Side-chain changes in a minibinder for an HTH arsR-type protein

The target is an HTH arsR-type domain-containing protein from the Terrabacteria group.

Target sequence: MDTDTGYIAAGELLKALAAPLRIGIVTELAAGPRCVHELVDALGAPQPLISQHLRVLRGANVVHGARRGREIAYSLTDDHIARIVADAVSHATEGSSHPARVGS

Starting binder sequence: PSPEAKAEVERLTREFAEKYGIDFGYAKQYADYFLEQIINEGISPETLAEEFVEDLNNYLPDAIIEPKYESDEELTEAFKELLEEGARILQ

Folding the sequences together gives this model.
Amino acid sequence: MDTDTGYIAAGELLKALAAPLRIGIVTELAAGPRCVHELVDALGAPQPLISQHLRVLRGANVVHGARRGREIAYSLTDDHIARIVADAVSHATEGSSHPARVGS
Amino acid sequence: PSPEAKAEVERLTREFAEKYGIDFGYAKQYADYFLEQIINEGISPETLAEEFVEDLNNYLPDAIIEPKYESDEELTEAFKELLEEGARILQ
């Protein structure tokens, strides 16, 4: 595999994830498929704004939409994306002295 | 912006929705949000109208009640004109 191609693709993925609302969308979708109105409710953002961010994520192949009756349900294309986002959030919040707990 | 200006934009949005067979609630939500982007951020009305039509076609089937337009380009141009006029009214 061409190493430059891999770095370019990874860079584009990270650019697509580099917004708080897009982090939130990926986090919601990690728990399962969601329609736009469910994302609006969960994230407290206007529907056109959610749709604009979904467009960025879809263009980067982070999410895909599938028709479910009269609605479109969005899903993550790959579990790796959920893990990348979860690790980034964990890292950013672990800077506080939060001790590990058994069984927590 | 005055209550009169906001009411005029809403009237134009309702006329658009009725003319093209688009749900008023969705048209109003998009127009209101996109007008803020135009006025406060200088985002192109053309770009935003294209996003509206793309969302209708791909993600918002309930927003199309009875399409009364012959092409996506017609609807895009009509919504762009609504946004341009709304921005003039609100500024």

Nothing here is measured in an assay; all structures and effects on binding are a model's predictions.

1. Problem: Y59, in binder helix 3, hydrogen-bonds to target R58 and rests against R58, I72 and Y74. Might the Y59E variant be expected to bind more poorly than its parent, the starting design? Solution: No; it should bind better, and it becomes the parent. E59 touches target V36 and Y74 and hydrogen-bonds to S51 and Y74. A carboxylate probably suits these hydroxyl groups.

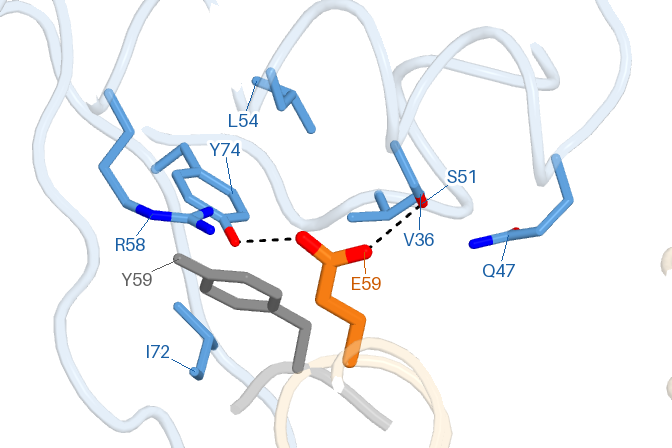
Y59E, with the old side chain gray and the new one orange, among blue target residues including V36, S51, R58 and Y74. Here and below, any dashes link polar atoms that lie close in one sampled model; the description keeps to bonds found in a majority of the models.

2. Problem: D55, also in binder helix 3, forms a salt bridge with target R55. What verdict would you give D55H? Solution: Unfavourable; predicted binding falls sharply, and the parent stays. The variant cannot be placed reliably on the target, but losing the negative charge opposite the arginine is a plausible cause.

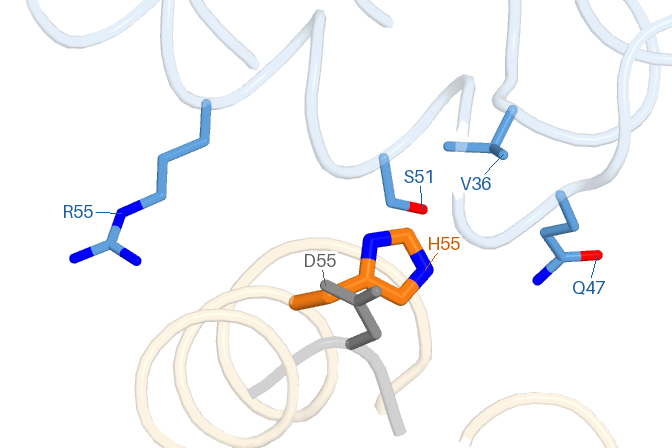
D55H beside target V36, Q47, S51 and R55.

3. Problem: Binder E59 contacts target V36 and hydrogen-bonds to S51 and Y74. Does E59F sacrifice binding strength? Solution: Yes, much of the predicted strength is sacrificed, so E59 is kept. No dependable bound structure emerges, though phenylalanine's inability to make side-chain hydrogen bonds may be responsible.

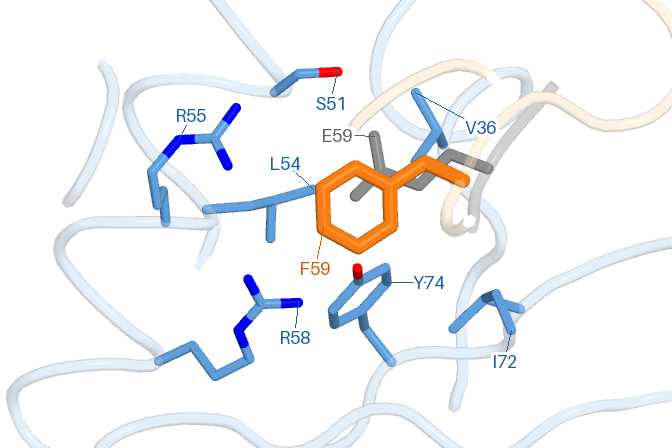
E59F with target V36, S51, R58, I72 and Y74.

4. Problem: Y33, in binder helix 2, lies against target P48 and L49. Is binding enhanced by Y33V? Solution: Yes, predicted binding is enhanced, and the change is carried forward. V33 keeps both contacts and adds target P46. A compact, branched side chain seems to fit this nonpolar patch better than a large ring.

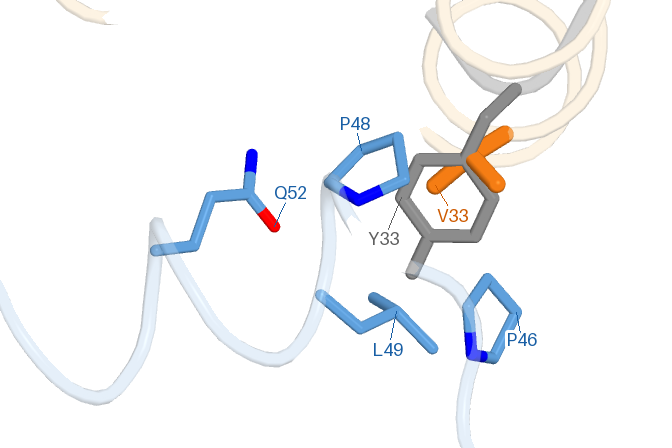
Y33V near target P46, P48, L49 and Q52.

5. Problem: Y30, in binder helix 2, leans on target Q47 and P48. What does Y30A do to binding? Solution: It greatly weakens modelled binding and is dropped. A30 only grazes target P48. Binder Y26 now meets target P48 and binder Q29 meets target P46, but these contacts apparently cannot replace the ring's broad surface.

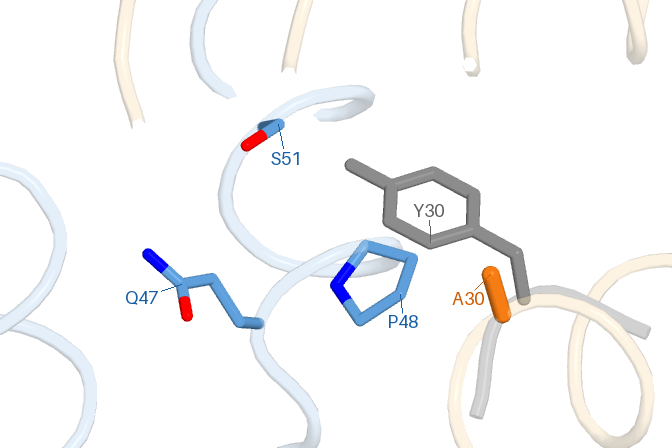
Y30A with target Q47, P48 and S51.

6. Problem: Binder E59 sits against target V36 and Y74, with hydrogen bonds to S51 and Y74. Might E59H be expected to bind more poorly? Solution: No; binding should be similar, and the parent keeps E59. H59 touches target V36, I72 and Y74 and still hydrogen-bonds to Y74. Binder D55 takes over the bond to target S51, while binder N58 and P61 reach target I72 and E71, respectively. Hydrogen bonding may therefore matter more than charge here.

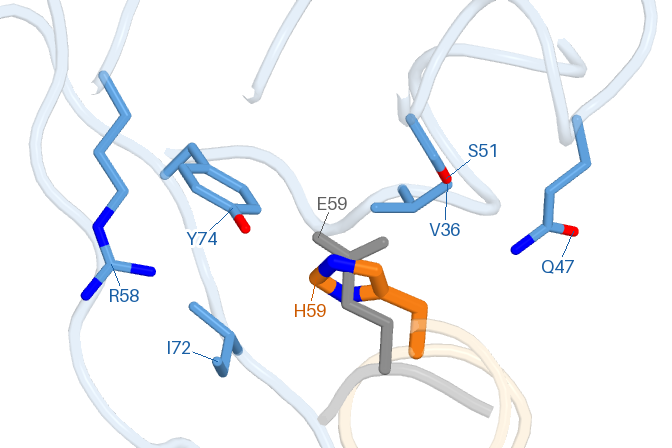
E59H among target V36, S51, I72 and Y74.

7. Problem: Q37, in binder helix 2, hydrogen-bonds to target Q52, and binder D55 pairs with target R55. What verdict would you give Q37M+D55N? Solution: Unfavourable; computed binding drops steeply, and neither change is kept. M37 contacts target L49 and Q52, while N55 trades the salt bridge for a hydrogen bond to target S51. Binder E51 loses its bond to target Q52, and binder E54 its bridge to target R55. A disrupted polar network is the likely cause, but neither change can be blamed alone.

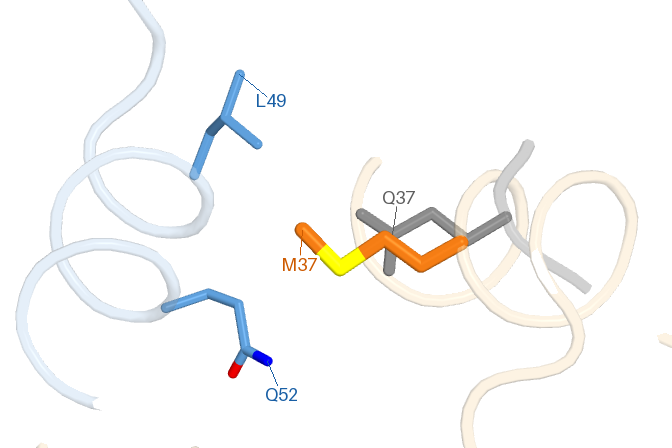
Q37M beside target L49 and Q52.

8. Problem: Q29, in binder helix 2, touches target Q47 and P48 and hydrogen-bonds to the Q47 backbone. E54, in binder helix 3, forms salt bridges with target R55 and R58. Does Q29Y+E54Q sacrifice binding strength? Solution: Yes, a large loss is predicted, and the parent stands. The modelled complex is too uncertain to interpret. Added bulk, lost charge or both could be at fault.

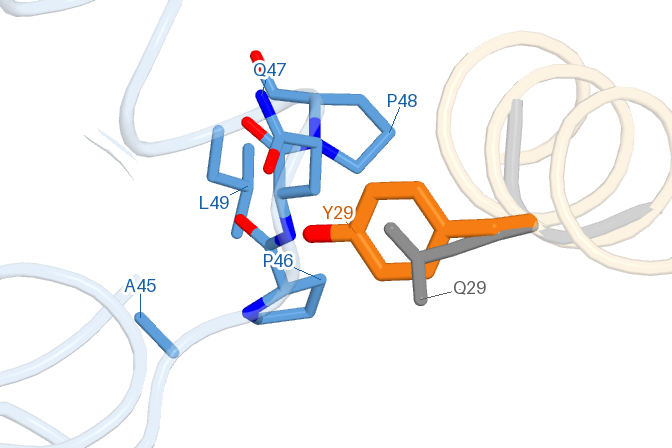
Q29Y, overlaid on the parent's pose, with target P46, Q47, P48 and L49.

9. Problem: Binder D55 offers its negative charge to target R55. Is binding enhanced by D55Y? Solution: No, expected binding is diminished, so D55 stays. Y55 lies against target S51, Q52 and R55. Binder Y30 and E59 gain contacts with target S51, while binder L60 leaves target Q47. The extra packing seems insufficient to repay the lost salt bridge.

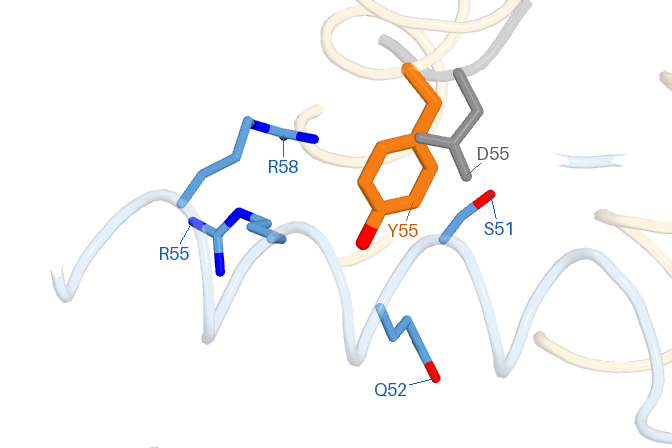
D55Y with target S51, Q52, R55 and R58.

10. Problem: Y26, in binder helix 2, makes no consistent contact with the target. What does Y26W do to binding? Solution: It strengthens predicted binding and joins the parent. W26 rests on target Q47, probably because its larger ring reaches farther. The hydrogen bond to target S51 also shifts from binder E59 to binder D55.

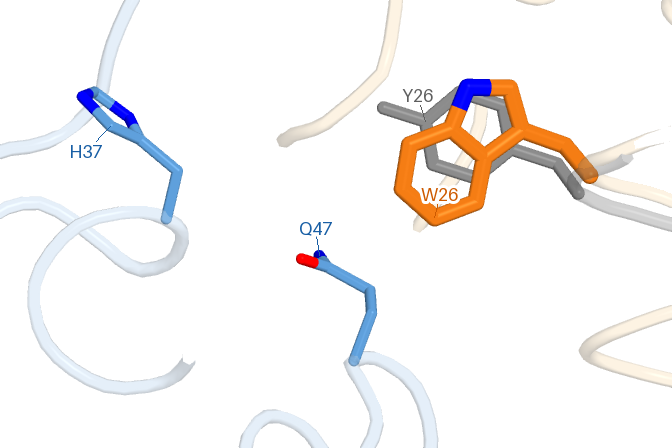
Y26W near target H37 and Q47.

11. Problem: Binder Y30 covers target Q47 and P48. Might Y30L be expected to bind more poorly? Solution: Yes, far poorer binding is expected, and Y30 remains. There is no trustworthy pose to inspect, but the result suggests that hydrophobicity alone cannot substitute for a flat ring.

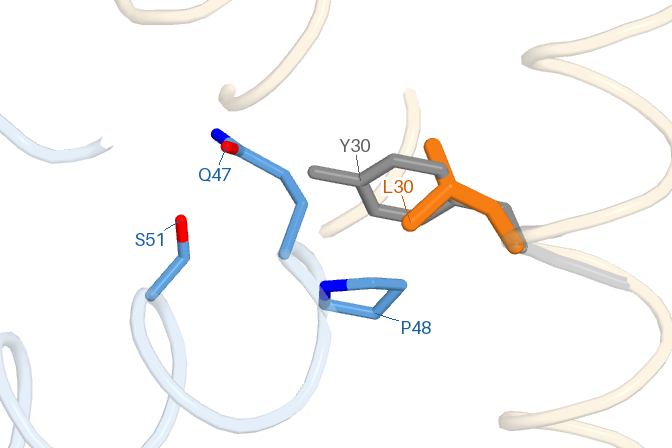
Y30L, overlaid on the parent's pose, with target Q47, P48 and S51.

12. Problem: N58, in binder helix 3, only brushes target R67 and I72, while L60, in the following loop, contacts target Q47. What verdict would you give N58D+L60S? Solution: Favourable; computed binding goes up, and both changes are kept. D58 settles against target I72, and S60 hydrogen-bonds to target Q47. Binder Y30 and W26 also bond to that glutamine, W26 in place of packing, and binder E59 regains its bond to target S51. Satisfying the glutamine's amide may help, although neither change is tested alone.

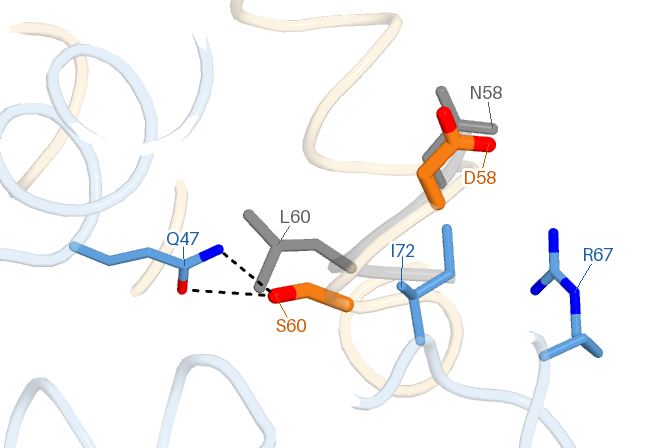
N58D+L60S with target Q47, R67 and I72.

13. Problem: In the new parent, binder D55 still bridges to target R55. Does D55Q sacrifice binding strength? Solution: Yes, predicted strength falls heavily, and the change is rejected. Q55 touches and hydrogen-bonds to target S51 instead. Like histidine, asparagine and tyrosine, glutamine lacks the negative charge that this position appears to need.

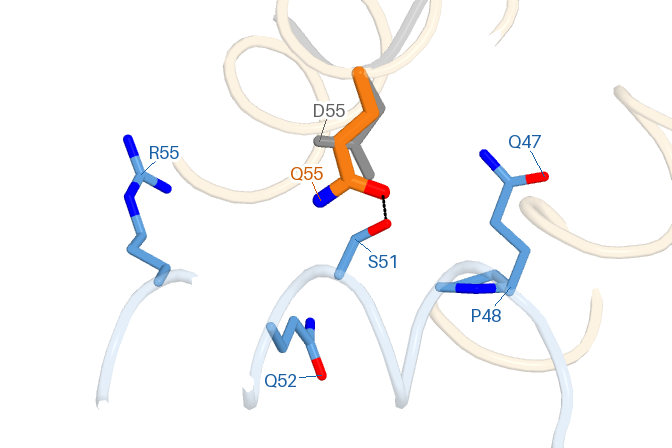
D55Q beside target S51, Q52 and R55.

14. Problem: E51, in binder helix 3, hydrogen-bonds to target Q52 and lies along target R55, forming a salt bridge. Is binding enhanced by E51L? Solution: No, modelled binding is diminished, and E51 stays. L51 retains only the packing against target R55. Binder E54 also loses its bridge to target R58, and binder E59 its bond to target S51, so the E51 carboxylate may steady a wider network.

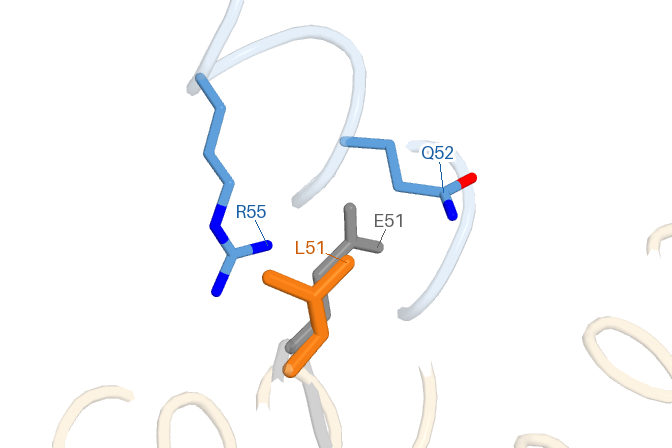
E51L with target Q52 and R55.

15. Problem: Binder Y30 rests on target Q47 and P48 and now hydrogen-bonds to Q47. What does Y30F do to binding? Solution: It weakens predicted binding, so tyrosine is retained. F30 preserves the packing without the hydrogen bond, and binder E59 no longer lies against target Y74. The loss is milder than with alanine or leucine, suggesting that ring and hydroxyl both contribute.

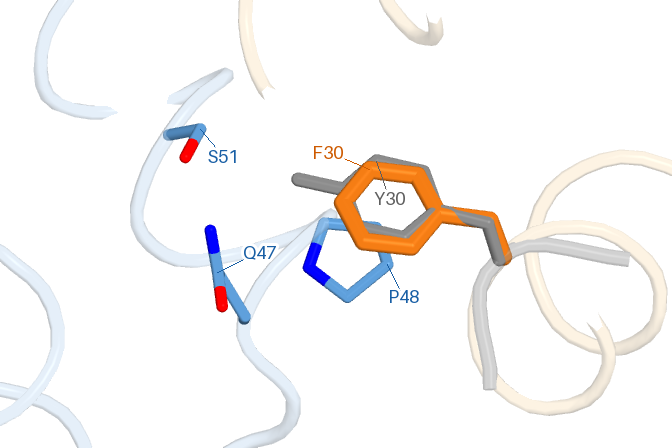
Y30F beside target Q47, P48 and S51.

16. Problem: D62, in a binder loop, forms a salt bridge with target R70. Might D62E be expected to bind more poorly? Solution: No; binding should be similar, and the parent is unchanged. E62 exchanges the bridge for a hydrogen bond to target H37 and approaches the like charge of target E71. These contacts do not clearly explain the even result.

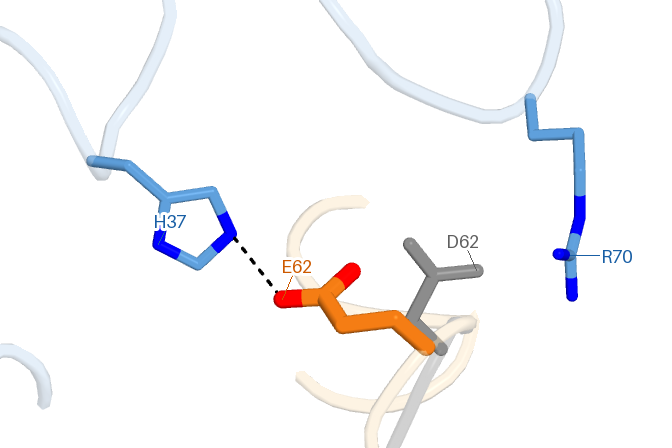
D62E with target H37 and R70.

The best design overall carries Y26W+Y33V+N58D+Y59E+L60S. It is predicted to bind far better than the start, with a confidently modelled interface.

Final binder sequence: PSPEAKAEVERLTREFAEKYGIDFGWAKQYADVFLEQIINEGISPETLAEEFVEDLNDESPDAIIEPKYESDEELTEAFKELLEEGARILQ

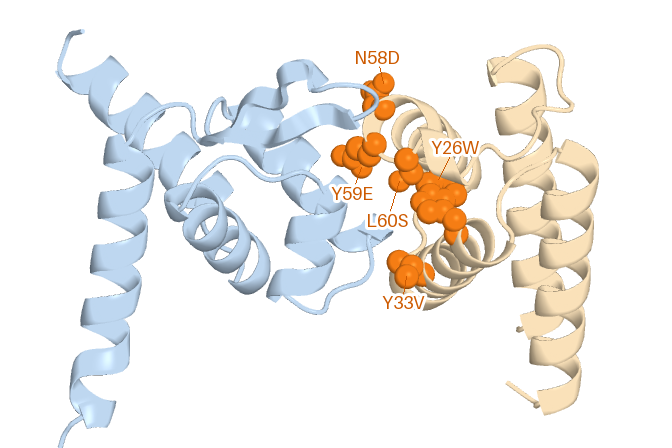
The final complex, with the target pale blue, the binder pale orange and side chains that differ from the start as orange spheres.

Against target P46, P48 and L49, the predictions favour nonpolar packing from binder helix 2, with compact V33 preferred to tyrosine. Binder F34 also touches target P48, though it is never varied. Around target Q47, they favour hydrogen-bonding partners: binder W26, Y30 and S60, the last tested only alongside D58. Binder Q29 and Q37 add bonds to the target's Q47 backbone and Q52, but their individual worth is unresolved.

Along binder helix 3, the predictions favour acids. Binder E51, E54 and D55 pair with target R55, and E54 also reaches target R58. Binder position 59 does best with glutamate or histidine, each of which touches target V36 and hydrogen-bonds to target Y74. The binder changes that the predictions warn against are removing the charge at 51 or 55, placing phenylalanine at 59, and taking the ring or its hydroxyl from Y30.